# A helical minibinder against a Marinospirillum glutathione S-transferase family protein

A phenylalanine on a loop is the most distinctive residue of this site on the target, a glutathione S-transferase family protein from Marinospirillum sp. The site also includes aliphatic side chains, several arginines and a hydrophobic stretch of helix. All structures and all effects on binding described here are computed predictions, not measurements.

Target sequence: MKLYGSLTSPYVRRLRIWLEHTDYEFVALDIFSPEGRKTLEAVSPARKIPLLKLGKDTVYDSRMIFNYLNRKLQRETLDLDDENALTLIDEANQAFVHLFLLSKSGIDVQQDALYFNLQRERISNLMLHLEGMVAAGHFKQWNYPAICLYCLLDWVDFRELDQLDSTPALKDFRDHHLSHEYVKKTDPRLNT

Starting binder sequence: MTFAERVFSFLHNNKLSFDEKAEILIAAIKKLQRAIKKADGKERKSLKKQLRHAFDALYYVLV

In silico complex, binder last:
Amino acid sequence: MKLYGSLTSPYVRRLRIWLEHTDYEFVALDIFSPEGRKTLEAVSPARKIPLLKLGKDTVYDSRMIFNYLNRKLQRETLDLDDENALTLIDEANQAFVHLFLLSKSGIDVQQDALYFNLQRERISNLMLHLEGMVAAGHFKQWNYPAICLYCLLDWVDFRELDQLDSTPALKDFRDHHLSHEYVKKTDPRLNT
Amino acid sequence: MTFAERVFSFLHNNKLSFDEKAEILIAAIKKLQRAIKKADGKERKSLKKQLRHAFDALYYVLV
Repeated sequence: MKLYGSLTSPYVRRLRIWLEHTDYEFVALDIFSPEGRKTLEAVSPARKIPLLKLGKDTVYDSRMIFNYLNRKLQRETLDLDDENALTLIDEANQAFVHLFLLSKSGIDVQQDALYFNLQRERISNLMLHLEGMVAAGHFKQWNYPAICLYCLLDWVDFRELDQLDSTPALKDFRDHHLSHEYVKKTDPRLNT
Repeated sequence: MTFAERVFSFLHNNKLSFDEKAEILIAAIKKLQRAIKKADGKERKSLKKQLRHAFDALYYVLV
């Protein structure tokens, strides 16, 4: 079983933490070798990481890889509240990544424009909702939804996109999980 | 050395942080985009393939 990914991606990190007790090979920079490029081009339209290879199966997108592996390993039972939480976490993560990449492209994402105002409001609403879920005890177990929330919050801190001062339950949640062995081993700051 | 081989070697450079690699890739991408605007035919197709490789590498080090 081979998981292809980067060392800094929150989407890859979710799977690396979740698979801590599973035998698999993590393939990082060799995705850009001749063999690794063939693998990435085989999923050509997406060209995305994470990517999983297991036998003849090739699976891409972080959430689909989780669903595929969870069916085989039978580790977790997710209810509707868990699935909705994963959707909100993914929406927040995508919005932060898009603003981050726009900023890296030289666009002033703080400007007073319709798109940026809508994204700031959307992010605020998503983060406040996740705040309420943490305060209500939704993420008490260290399961896949909780790991995904951690990876979002820590990536947002890593990229200096939000200090979490307006969401103290999210901030405390992140700080509480910093000590886990596989949280430490997958820290994106180890690559800076 | 091919462009793809240069990207692979560059990403293995342990003397550069991922953020420093990103800055170099952004500059290279801008240069490729300017060259593509001036190119046609087979040269343009080759440069677009190089641009795709550079974008994939940039996403890898940023996200």

The binder has 63 residues. Its helix 1 lies against the target loop around Phe32, and helix 2 reaches target Thr8 and Asn191. Helix 3 runs from target Arg37 and Arg47 toward Leu101 and Arg159. Each design is made from, and compared with, the best one so far, called the parent.

## The Phe32 loop and its surroundings

The first design, p.Phe18Tyr, leaves predicted affinity about the same. On binder helix 2, Phe18 rests against target Leu7, Thr8 and Asn191. Tyrosine keeps Thr8 and Asn191 but loses Leu7, and its hydroxyl gains no hydrogen bond to the target. The starting design remains the parent.

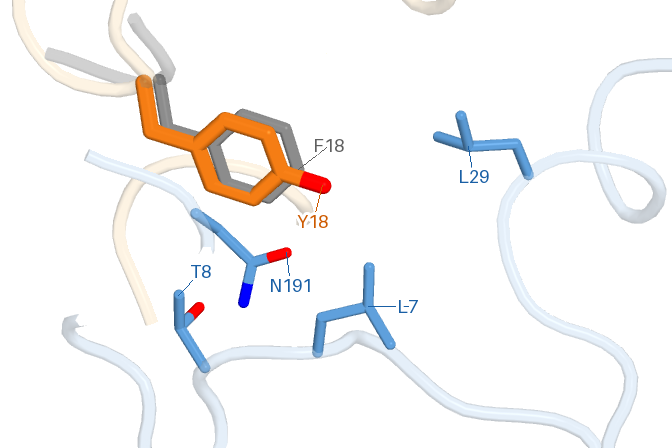
Binder p.Phe18Tyr is shown with the old side chain in gray, the new one in orange, and target Leu7, Thr8, Leu29 and Asn191 in blue. The close-ups each come from a single predicted structure, whose polar contacts are dashed; only those that persist from model to model count as bonds in the text.

For p.His53Asp, the predicted effect is neutral. His53, on binder helix 3, lies against target Arg37 and hydrogen-bonds to it, whereas aspartate only grazes target Arg47. The negative charge forms no salt bridge despite the nearby arginines, and the histidine's hydrogen bond appears dispensable. The mutation is not kept.

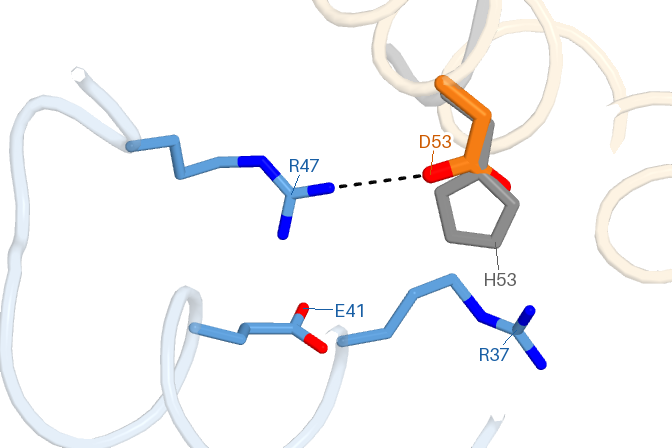
Binder p.His53Asp is shown with target Arg37, Glu41 and Arg47.

The design p.Ala4Phe/p.Leu11Phe/p.Ala57Gln is a poorer predicted binder and is dropped. In the parent, binder Leu11 and Ala57 sit against target Phe32, which Ala4 just brushes. The mutant cannot be placed reliably on the target, so its contacts are unknown. Larger side chains may crowd Phe32, but no single mutation can be blamed.

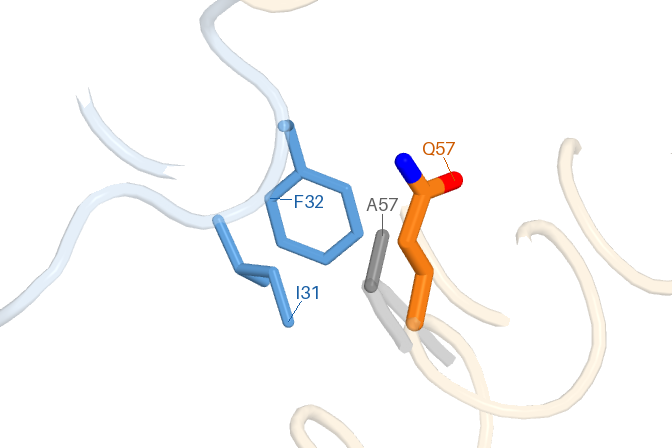
Binder p.Ala57Gln appears beside target Ile31 and Phe32.

With p.Phe8Leu/p.Phe18Glu/p.Tyr60Phe, expected affinity is essentially unchanged. The binder shifts on the target. Its Leu8 keeps target Phe32 and exchanges Leu29, Asp30 and Ser33 for Arg37, while Glu18 replaces aromatic packing with a salt bridge to target Arg159. Binder Phe60 retains target Ser6, Leu29 and Ile49, but trades Ala28 and Phe32 for Ile31 and Leu40.

Elsewhere, binder Asp19 switches from target Arg159 to Lys104, and binder Asp56 loses its salt bridge to target Arg37. Gains and losses plausibly cancel, and the parent stays.

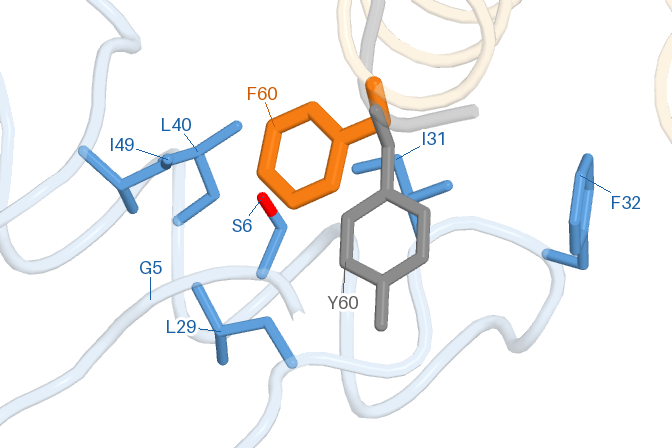
Binder p.Tyr60Phe is shown among target Ser6, Leu29, Ile31, Phe32, Leu40 and Ile49.

On its own, p.Phe8Leu is expected to reduce affinity. The ring of Phe8, on binder helix 1, spans target Leu29, Asp30, Phe32 and Ser33, while leucine reaches only Leu29 and Phe32. Reduced coverage of the loop probably explains the loss, which the accompanying mutations and shifted pose may have offset in the previous design. Phe8 is retained.

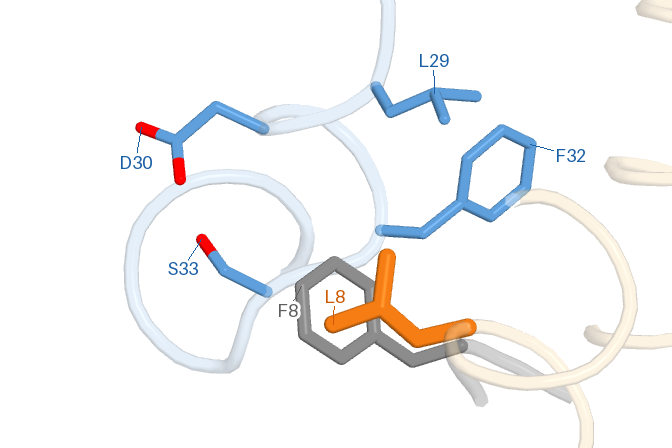
Binder p.Phe8Leu faces target Leu29, Asp30, Phe32 and Ser33.

The mutation p.His12Arg makes little difference to predicted binding. Both histidine and arginine lean on target Leu29 from binder helix 1. Target Asp30 is nearby, but the new positive charge does not pair with it in this model. The parent is unchanged.

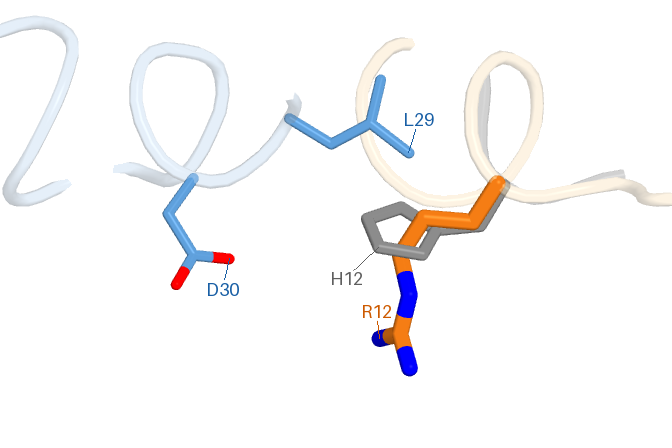
Binder p.His12Arg is shown near target Leu29 and Asp30.

Predicted affinity holds level with p.His53Tyr. Tyrosine preserves the packing against target Arg37, as an aromatic ring beside an arginine often can, but loses the hydrogen bond. Together with the aspartate result, this suggests a tolerant binder position. Histidine stays.

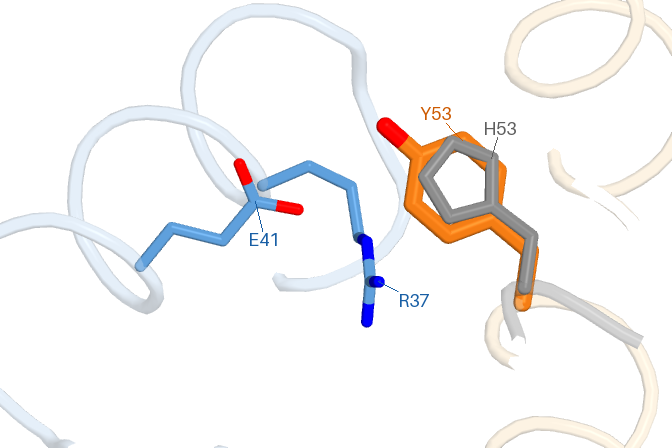
Binder p.His53Tyr appears with target Arg37 and Glu41.

## The binder's C-terminal segment and helix 1 face

For p.His12Met/p.Arg52Met/p.Val63Ala, the predicted effect is strongly negative. In the parent, binder His12 touches target Leu29, and binder Arg52 lies against target Arg47 despite their like charges. The binder's terminal Val63 nestles against target Val97 and Leu101, with backbone hydrogen bonds to Ser9 and Trp155.

No dependable arrangement emerges for the mutant, which is discarded. Alanine may be too small to seat the terminus in its hydrophobic surroundings, although either methionine could also contribute.

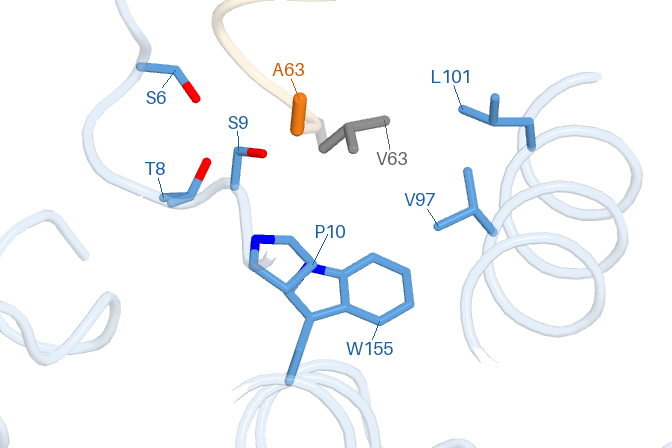
Binder p.Val63Ala is laid onto the parent's pose, with target Ser9, Val97, Leu101 and Trp155 among the residues drawn.

The design p.Phe8Ser/p.Leu11Gln/p.Ser17Asp is a far poorer predicted binder. Binder Phe8 and Leu11 originally cover target Phe32, and Ser17, in a binder loop, touches target Thr192. The mutant's position on the target is uncertain. Replacing a hydrophobic face with polar groups is a likely cause, consistent with the cost of p.Phe8Leu alone, but the individual effects are not separated. None of the mutations is kept.

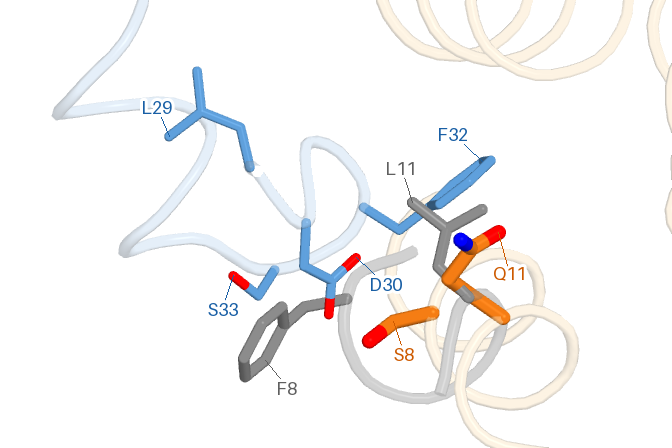
Binder p.Phe8Ser/p.Leu11Gln is shown against target Leu29, Asp30, Phe32 and Ser33.

Combining p.Phe8Lys/p.Arg52Asp/p.Leu62Phe is expected to reduce affinity greatly. The parent's Leu62 fits against target Phe100, Leu101 and Lys104, but the mutant yields no trustworthy complex for comparison. Phenylalanine may fit poorly there, and lysine removes the binder ring that covers the Phe32 loop. Binder Asp52 could in principle attract target Arg47, yet any such benefit is hidden in this combination. The parent stands.

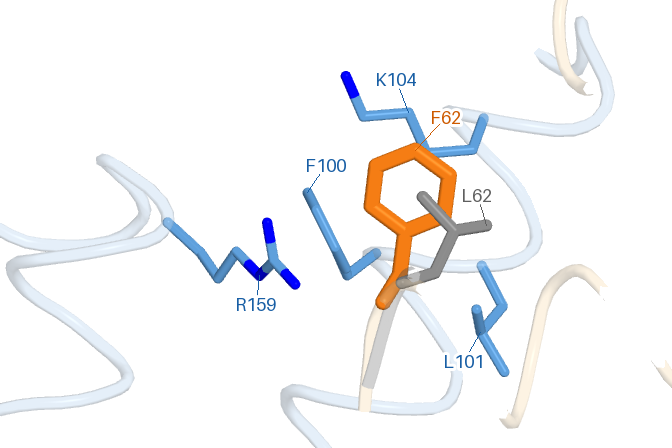
Binder p.Leu62Phe is shown with target Phe100, Leu101, Lys104 and Arg159.

The single mutation p.Asp56Gln has a negative predicted effect. Asp56, on binder helix 3, forms salt bridges with target Arg37 and Arg47. With neutral glutamine in its place, the binder has no well-defined docking position. The carboxylate probably helps locate the helix against this basic patch, and it is retained.

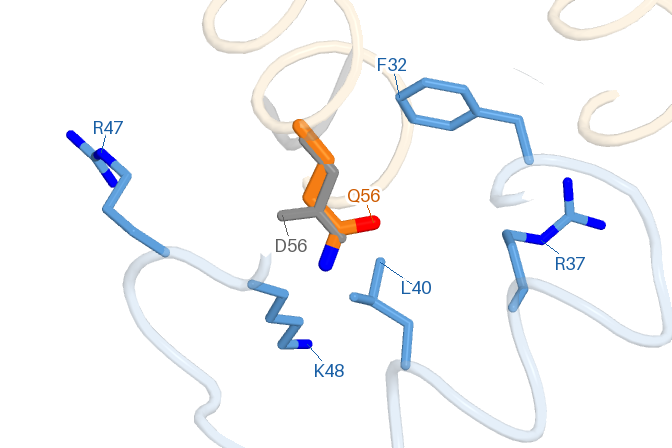
Binder p.Asp56Gln appears among target Phe32, Arg37, Leu40, Arg47 and Lys48.

Little change in affinity is expected from p.Val61Asn. Binder residue 61 hydrogen-bonds to target Arg159 through its backbone with either side chain, which may explain the tolerance. The pose shifts: binder Phe8 moves from target Ser33 to Arg37, and binder His12 leaves target Leu29 to hydrogen-bond with Asp30. Binder Phe18 gains target Phe158, while the salt bridge from binder Asp19 to target Arg159 disappears. The mutation is not carried forward.

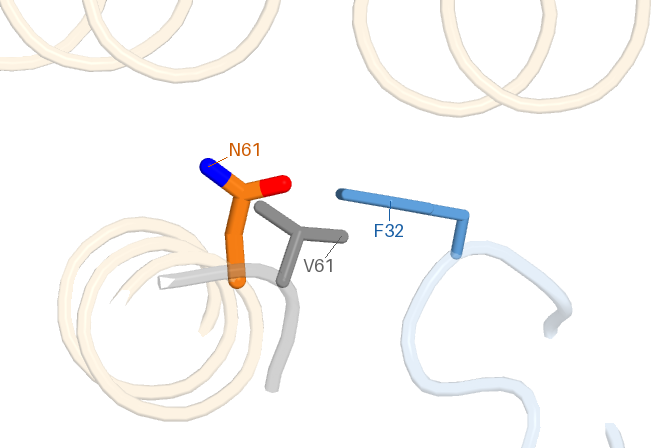
Binder p.Val61Asn is shown beside target Phe32.

The design p.Leu62Tyr roughly matches the parent as a predicted binder and does not replace it. Tyrosine keeps leucine's packing with target Phe100, Leu101 and Lys104, along with the backbone hydrogen bond to Arg159. Binder Phe8, His12 and Asp19 change contacts as in the preceding design, and binder Lys21 reaches target Phe32. Position 62 can thus accommodate a ring, so bulk there is a doubtful explanation for the loss in the design containing p.Leu62Phe.

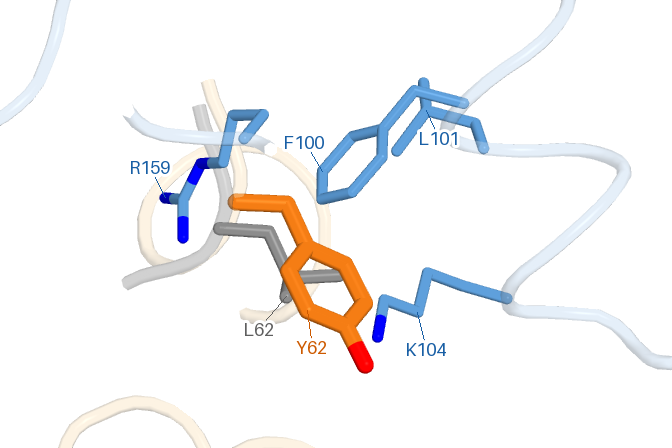
Binder p.Leu62Tyr faces target Phe100, Leu101, Lys104 and Arg159.

## The loop-facing rim and the middle of helix 3

Together, p.Ala4Ile/p.His12Arg/p.Phe18Tyr are expected to enhance affinity. Binder Arg12 leaves target Leu29, forms a salt bridge with Asp30 and lies along Phe32 and Ser33. Binder Tyr18 keeps target Thr8 and exchanges Leu7 and Asn191 for the aromatic Phe158. Ile4 has no consistent contact with the target, where alanine had a marginal one. Binder Lys21, Ile26 and Ala57 gain target Phe32, Lys104 and Ile31, respectively, while binder Phe8 and Tyr60 shed some packing.

The mutations at 12 and 18 are each neutral alone, and p.Ala4Ile is not tested separately. The gain therefore belongs to the combination, perhaps through better charge pairing and aromatic packing. This design becomes the parent.

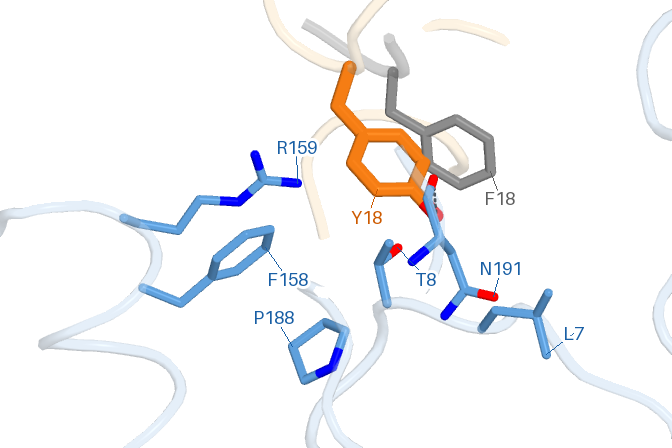
Binder p.Phe18Tyr is shown with target Leu7, Thr8, Phe158, Arg159, Pro188 and Asn191.

On that parent, p.Lys21Gln/p.Tyr60Met gives a better predicted binder. Gln21, on binder helix 2, touches target Phe32 as lysine does, but without a charge. The parent's Tyr60 hydrogen-bonds to the backbone of target Gly5 and Leu29 and contacts Ser6, Leu29, Ile31 and Ile49. Methionine keeps only Ile31 and Ile49. Binder Tyr18 adds target Thr192, and target Lys104 exchanges its contact with binder Ile26 for a salt bridge with binder Asp19.

The contacts alone do not explain the gain. Flexible methionine may suit the isoleucines, or a neutral residue may be preferable beside Phe32. Both mutations are carried forward.

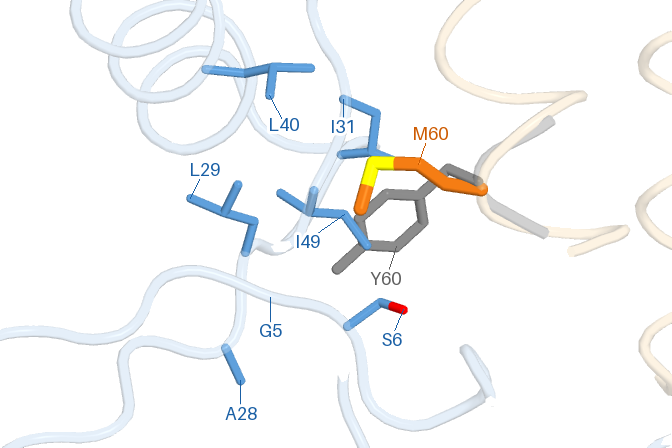
Binder p.Tyr60Met appears among target Gly5, Ser6, Leu29, Ile31 and Ile49.

For p.Phe55Asn, the predicted effect is positive. Neither residue at this position on binder helix 3 makes a persistent contact with the target. Binder Val63 recovers the backbone hydrogen bond to target Ser9 seen in the starting design, while binder Asp19 loses its salt bridge to target Lys104. The benefit is presumably indirect, possibly a change in how the helix sits, but the contacts do not establish a cause. The mutation is kept.

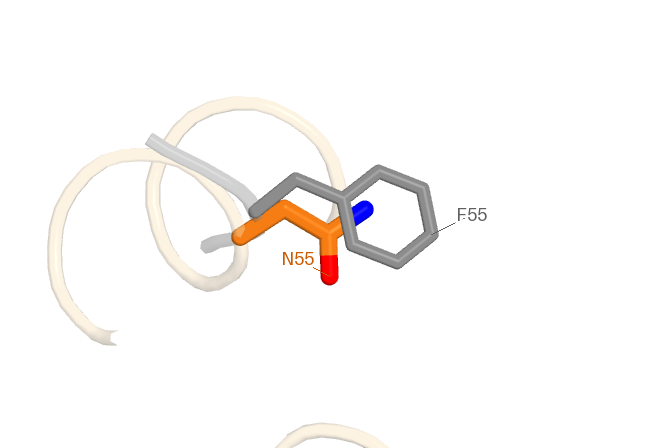
Binder p.Phe55Asn is shown with no target residue close enough to be drawn.

## The whole interface

The best design overall carries p.Ala4Ile/p.His12Arg/p.Phe18Tyr/p.Lys21Gln/p.Phe55Asn/p.Tyr60Met. It is a far better predicted binder than the starting design, and its interface is modelled with confidence.

Final binder sequence: MTFIERVFSFLRNNKLSYDEQAEILIAAIKKLQRAIKKADGKERKSLKKQLRHANDALYMVLV

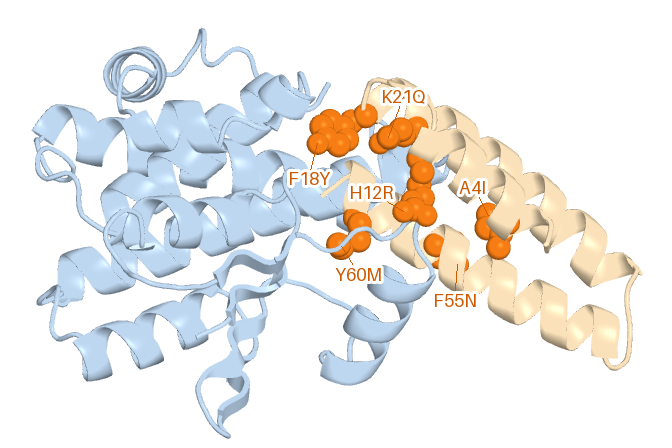
The final complex shows the target in pale blue and the binder in pale orange, with side chains that differ from the start as orange spheres.

The predictions favor a hydrophobic surround for target Phe32, supplied by an aromatic residue at binder position 8, leucine at 11 and a small alanine at 57. They also favor a carboxylate at binder position 56 facing target Arg47. At the binder's C-terminus, Tyr59, Leu62 and Val63 cover target Leu101, while backbone groups hydrogen-bond to target Thr8, Ser9 and Arg159.

Binder Arg12 beside target Asp30 and Tyr18 beside target Phe158 are favored as a set with Ile4. Binder Met60, against target Ile31 and Ile49, is favored together with Gln21. Away from direct contact, asparagine is preferred to phenylalanine at binder position 55. In the starting design, position 53 tolerates aspartate or tyrosine, 61 tolerates asparagine, and 62 tolerates tyrosine.

The predictions disfavor shrinking binder Phe8 on its own or neutralizing Asp56. They also argue against crowding target Phe32, replacing binder Phe8 and Leu11 with polar residues, or trimming binder Val63, although these last cautions rest only on combined mutations.